Interviewer: What chemical problem does this site on alkaline shock protein 23, from Bacillota, pose for a binder?

Designer: It is a mostly helical surface where hydrophobic side chains lie among polar and charged ones. A binder has to cover the greasy parts while accommodating groups that would otherwise face water. All structures and binding outcomes here are computed predictions, not measurements.

Interviewer: The target sequence is: MINNSGTDIAESVIIVKIAQTVALFDTVRLTKKKKAVKLSDGGRLKTVEIFLDINYNIVIPEVASKIQKAVAKVLEKELDIVMDSIDVTVVGVNIEKLGTE

The starting minibinder, 83 residues long, is: SQEEVYFMIARILKKLSEYKNLSEKIKKVLLTAAKETEQDMRDYLAKVEENGEELPEDIAEKFDKSFDELDEAIEILEKKLAQ

A model of the two together, with the target as the first chain:
Amino acid sequence: MINNSGTDIAESVIIVKIAQTVALFDTVRLTKKKKAVKLSDGGRLKTVEIFLDINYNIVIPEVASKIQKAVAKVLEKELDIVMDSIDVTVVGVNIEKLGTE
Amino acid sequence: SQEEVYFMIARILKKLSEYKNLSEKIKKVLLTAAKETEQDMRDYLAKVEENGEELPEDIAEKFDKSFDELDEAIEILEKKLAQ
Repeated sequence: MINNSGTDIAESVIIVKIAQTVALFDTVRLTKKKKAVKLSDGGRLKTVEIFLDINYNIVIPEVASKIQKAVAKVLEKELDIVMDSIDVTVVGVNIEKLGTE
Repeated sequence: SQEEVYFMIARILKKLSEYKNLSEKIKKVLLTAAKETEQDMRDYLAKVEENGEELPEDIAEKFDKSFDELDEAIEILEKKLAQ
């Protein structure tokens, strides 16, 4: 049970909801360069780190803030989970969008 | 790509639907997520068609697979919730 415990299932459900939420934004993608969603529970703090690739010509602070708010809302509304922090980090750029000028 | 996110979600939802020790709350969350993902995929494909774009053949096949995975997950979860 421990390897397929509620903790493992809860993490996977959270990842699905975050991925689903990020997918609603056509200007960003979850990165493939590393594990795109990291959950941590440092005993006192529940944090999620989300790593994104973005399209060219995006106002990064605005998109990151919108994603933070959308993720926080979904986790609270649907899962009754309130994170102590939701960190959004841009780690790459989608160069395919540059070609569509 | 945006398509690969959908394919990942479908694969995870299918695997989660097969777990035997899901709470009723989690089953409902997963069922809703699967239905929402199918709708998001339909909306995405409709936008692709509206823009006059074409999907590569291998991507179109992956969408078909993902719809099948989500349909299966929905069927499994609905049966579990109806027990």

How do they meet?

Designer: The binder's first helix lies along the target from S12 to A23, and the following loop covers target I9. Its second helix reaches target K17, Q20, L79 and D80.

Interviewer: Each candidate alters the binder and is compared with the best design so far. What do Y19W in the loop and K25H in the second helix do?

Designer: They are predicted to weaken binding. Y19 rests on target I9 and K25 forms a salt bridge with target D80, but the candidate has no reliable placement. Tryptophan's bulk or the loss of lysine's charge could be responsible.

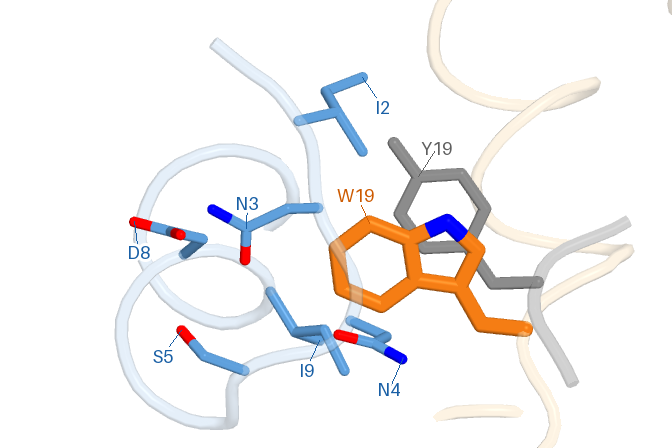
Y19W near target S5, D8 and I9, with the old side chain gray, the new one orange and target residues blue. Throughout, dashed lines are the polar contacts of just the one model drawn; the text goes by what most predictions agree on, which may be fewer bonds.

Interviewer: What about L16M in the first helix with L22F in the loop?

Designer: Predicted binding weakens. L16 originally touches target S12 and V13, and L22 touches target I9. Both replacements remain hydrophobic, so shape may matter, but the complex is too uncertain to tell.

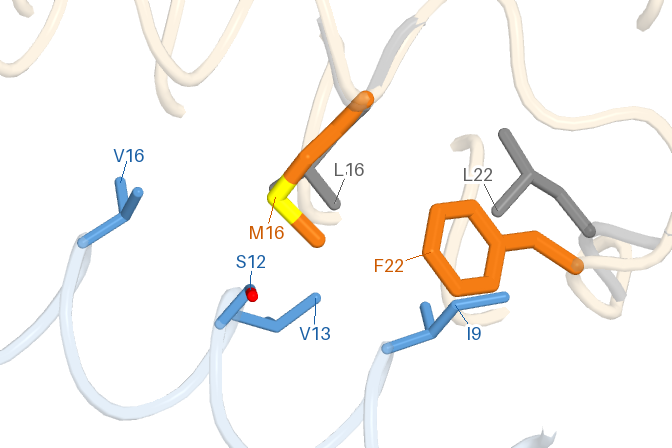
L16M and L22F, overlaid on the earlier pose, near target I9, S12 and V13.

Interviewer: And Y19H alone?

Designer: It is predicted to leave binding about the same. Histidine lies against target I9 as tyrosine does, suggesting a smaller ring suffices. The starting design stays.

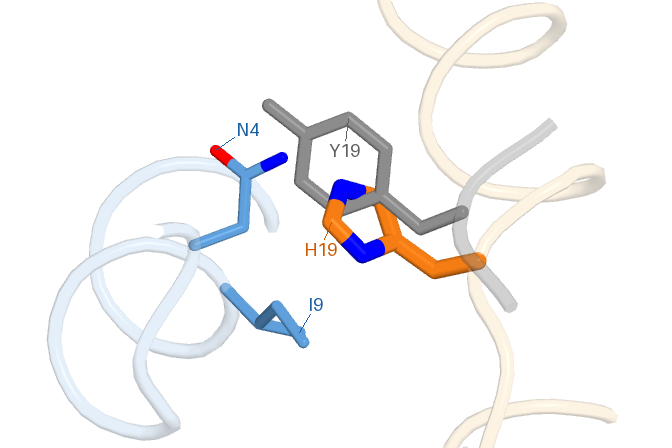
Y19H beside target N4 and I9.

Interviewer: How does I9T in the binder's first helix fare?

Designer: Weaker binding is predicted. The isoleucine sits against target A19 and Q20, while threonine yields no dependable pose. A smaller, polar side chain probably covers that patch poorly.

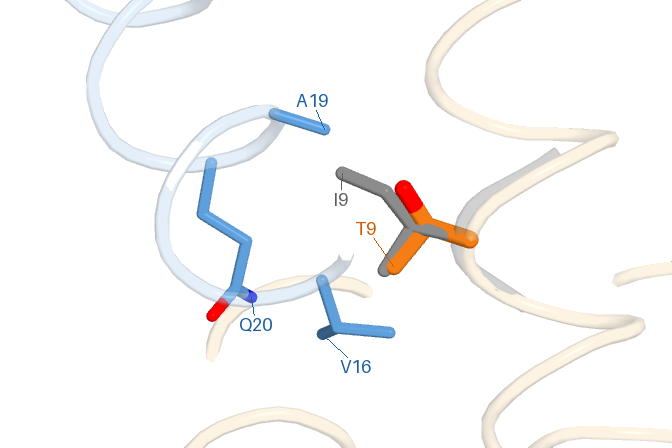
Binder I9T near target V16, A19 and Q20.

Interviewer: What happens with Q2D, at the start of that helix?

Designer: It is predicted to strengthen binding and is carried forward. A hydrogen bond to the backbone of target A23 gives way to a salt bridge with target K97. The charge pairing may outweigh binder L22 losing contact with target I9.

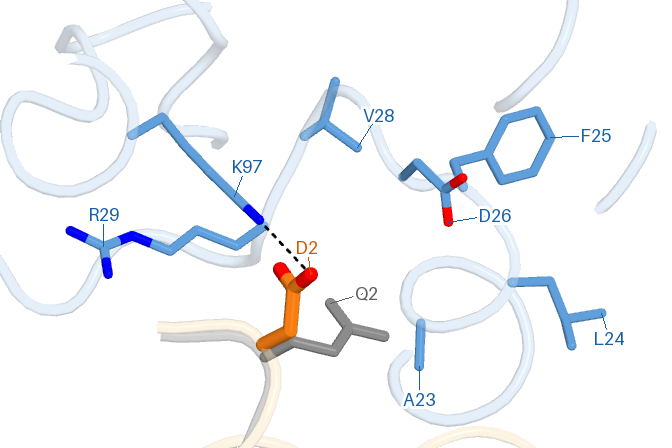
Q2D near target A23, R29 and K97.

Interviewer: And A33L in the second helix with I59V in the third?

Designer: This pair is predicted to weaken binding. Beforehand, A33's backbone hydrogen-bonds to target Q20 and I59 has no lasting target contact. Afterward, the binder cannot be placed confidently. Leucine's branched shape may fit badly, or valine may disturb the binder's fold.

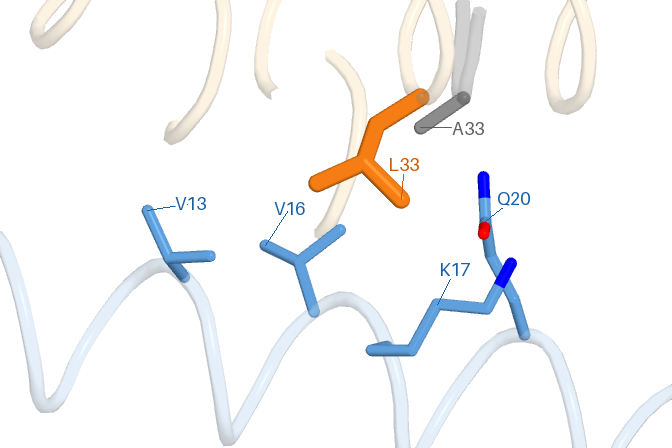
A33L near target V13, V16, K17 and Q20.

Interviewer: Suppose Y19H comes with V29I, in the second helix?

Designer: Predicted binding strengthens, and both are kept. Position 19 still meets target I9 and position 29 still meets target L79, though binder L30 loses its packing against target V13. Histidine's earlier neutrality suggests isoleucine's extra carbon helps, but that comparison involves a different background.

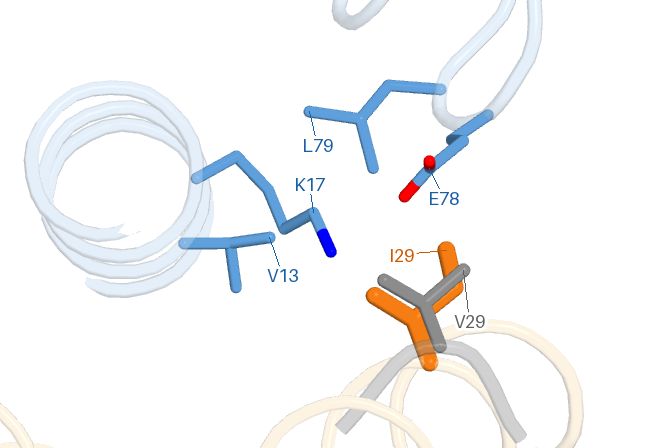
V29I near target K17, E78 and L79.

Interviewer: What does V5M do in the first helix?

Designer: It is predicted to weaken binding greatly. Valine sits on target A19, whereas methionine reaches target V22, A23, R29 and L30, and binder L16 loses contact with target I9. The longer side chain may shift the helix, so touching more residues need not help.

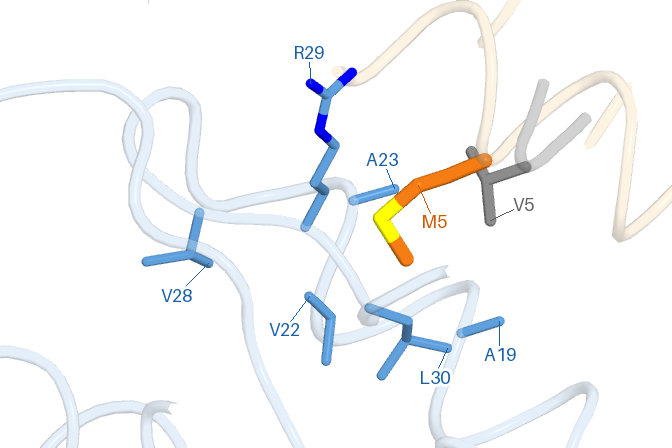
V5M among target A19, V22, A23, R29 and L30.

Interviewer: How about D2N with L16M?

Designer: Much weaker binding is expected. D2, now only grazing target R29, becomes an asparagine that contacts target A23 and hydrogen-bonds to its backbone. M16 retains leucine's contacts with target I9 and S12 and adds V13. Those gains don't explain the result, though losing the negative charge may contribute.

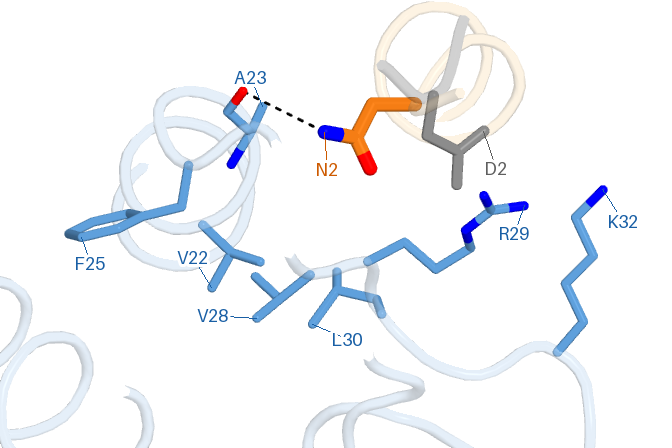
D2N near target A23, R29 and K32.

Interviewer: And S1F with E4R, at the binder's amino end?

Designer: Together they are predicted to weaken binding. Phenylalanine reaches target A23 and D26, where serine has no stable partner. Position 4 still touches target K32, but arginine brings positive charge close to that lysine and target R29, so repulsion is plausible.

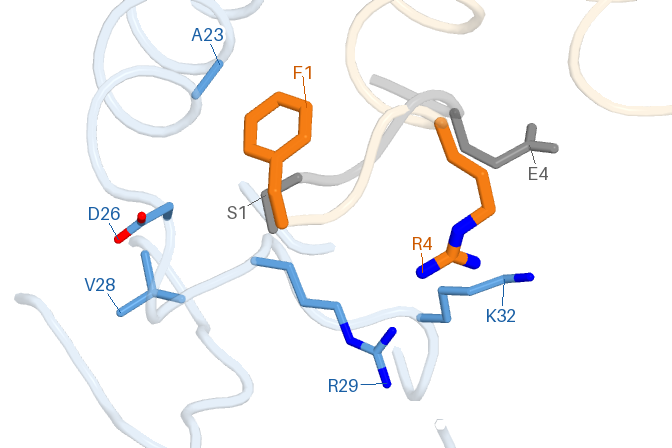
S1F and E4R near target A23, D26, R29 and K32.

Interviewer: What if the substitution is S1D?

Designer: Predicted binding is essentially unchanged, so serine stays. Aspartate gains salt bridges to target R29 and K32, and binder D2 also pairs with that arginine. However, D1 lies near target E96, whose like charge may cancel the benefit.

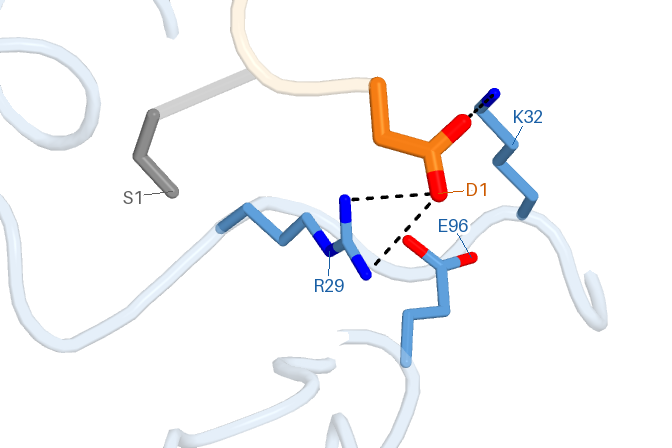
S1D near target R29, K32 and E96, with the old binder overlaid on the new pose.

Interviewer: What comes of I12V in the first helix?

Designer: It is predicted to weaken binding sharply. Both side chains touch target V16, so the contacts alone don't explain it. Isoleucine's extra carbon may be needed for a snug fit.

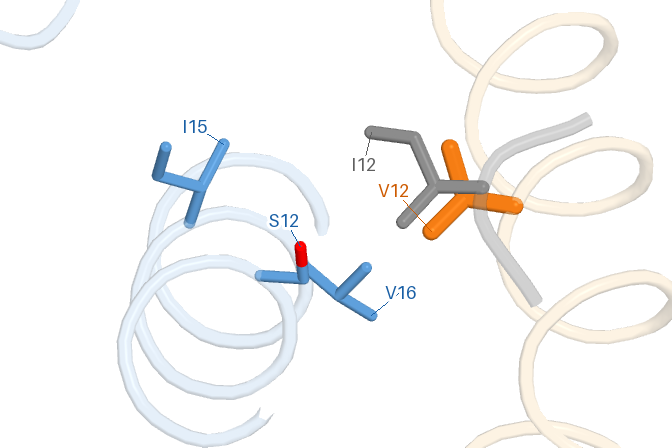
I12V beside target S12, I15 and V16.

Interviewer: And L16Y in the first helix with L30N in the second?

Designer: Modelled binding is far weaker, with no trustworthy pose. Beforehand, L16 lies against target I9 and S12, and L30 brushes target V13. Tyrosine might crowd the interface, or asparagine might put a polar group in greasy surroundings.

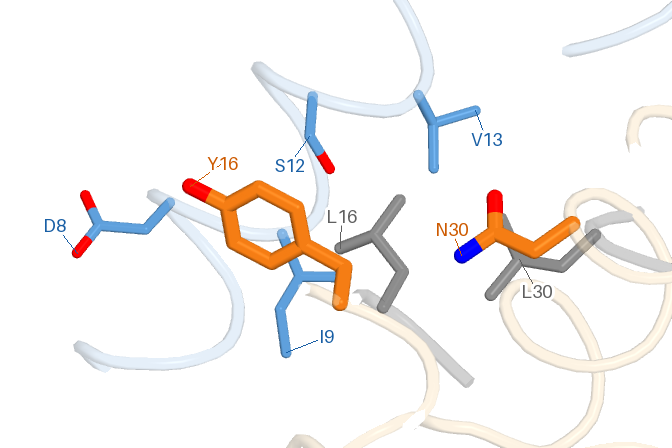
L16Y and L30N near target D8, I9, S12 and V13.

Interviewer: What about L30A by itself?

Designer: That is predicted to strengthen binding, and it joins the best design so far. Alanine gives up leucine's marginal contact with target V13, yet binder I9 now meets target V16, binder I12 meets target S12, and binder I26 meets target I9. Removing bulk seems to let the helices settle closer to the target.

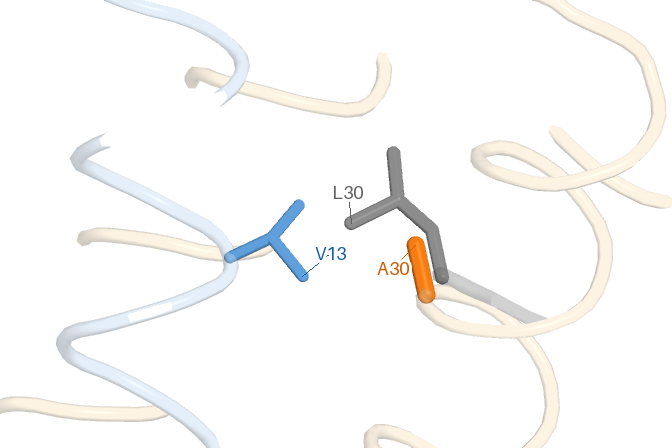
L30A beside target V13.

Interviewer: How do E4Q and H19W fare together?

Designer: They are predicted to weaken binding severely, leaving the placement uncertain. Glutamine cannot keep E4's salt bridge with target K32, and tryptophan enlarges the ring that rests on target I9. Either could be at fault.

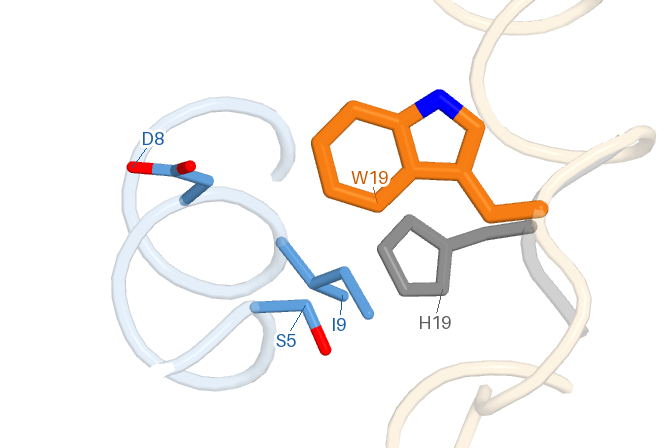
H19W near target S5, D8 and I9.

Interviewer: And D2T with E4K?

Designer: A large weakening is predicted. Threonine loses D2's salt bridge with target R29, while lysine replaces E4's attraction to target K32 with a like charge. Binder I9 and L16 also lose contact with target V16 and S12, respectively. This basic patch appears to prefer acidic partners.

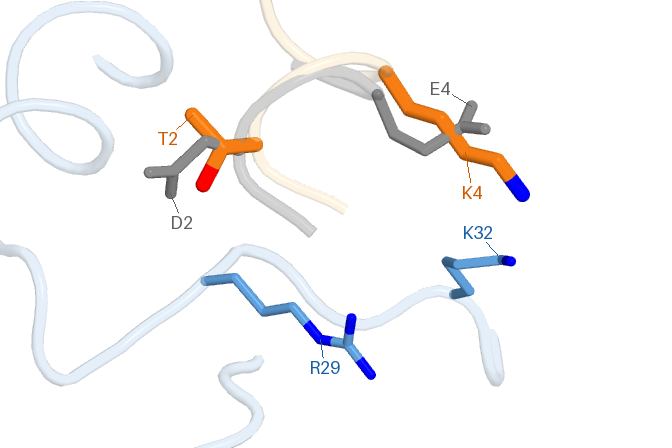
E4K and D2T near target R29 and K32.

Interviewer: What follows from L22W with I29D?

Designer: Binding is predicted to weaken markedly, and no convincing complex emerges. L22 otherwise covers target I9, and I29 covers target L79. Burying aspartate against leucine is probably costly, though the bulky tryptophan may contribute.

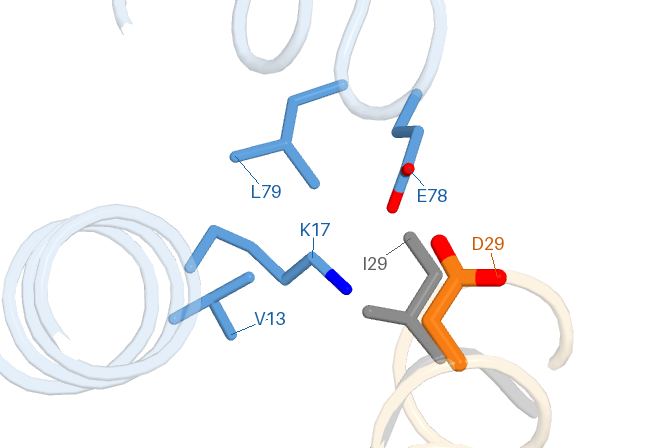
I29D, overlaid on the earlier pose, near target K17, E78 and L79.

Interviewer: And A33M with E38Q, both in the second helix?

Designer: They are predicted to strengthen binding, and both are kept. Position 33 retains its backbone hydrogen bond to target Q20, while methionine adds packing across target V13, V16, K17 and Q20. Its flexible, unbranched chain may fit where leucine's does not. Position 38 has no steady target contact before or after, but its contribution cannot be separated.

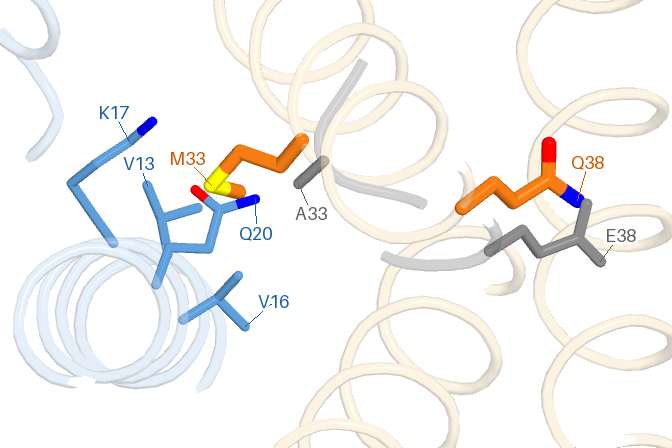
A33M and E38Q with target V13, V16, K17 and Q20.

Interviewer: Which design is best overall?

Designer: The one carrying Q2D, Y19H, V29I, L30A, A33M and E38Q. It has a confidently modelled interface and is predicted to bind far more strongly than the start. Its sequence is: SDEEVYFMIARILKKLSEHKNLSEKIKKIALTMAKETQQDMRDYLAKVEENGEELPEDIAEKFDKSFDELDEAIEILEKKLAQ

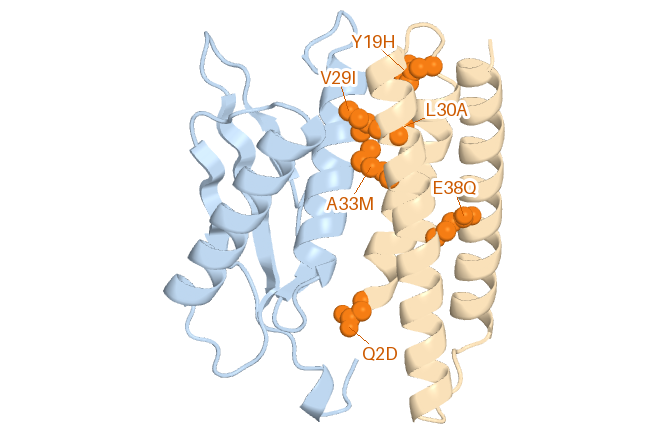
The whole final complex, with the target pale blue, the binder pale orange and side chains that differ from the start as orange spheres.

Interviewer: So what does this target want from a binder?

Designer: The predictions favor a closely fitted hydrophobic face. On the binder's first helix, that means compact V5 against target A19, with isoleucines at 9 and 12 around target V16. Binder L16, H19, L22 and I26 surround target I9, and tyrosine also appears acceptable at 19.

On the second helix, they favor isoleucine at 29 against target L79, a small residue at 30 and methionine at 33, although the gains at 29 and 33 come from paired substitutions. Binder E36 pairs with target K17 and joins T37 in hydrogen-bonding to target Q20, but neither is varied. Acidic residues at binder positions 2 and 4 suit target R29 and K32.

The predictions argue against lengthening binder position 5, shortening 12 or putting a small polar residue at 9. Less certainly, because the evidence comes from pairs, they disfavor positive charge at 4, negative charge at 29, tryptophan at 19 and aromatic rings at 16 or 22.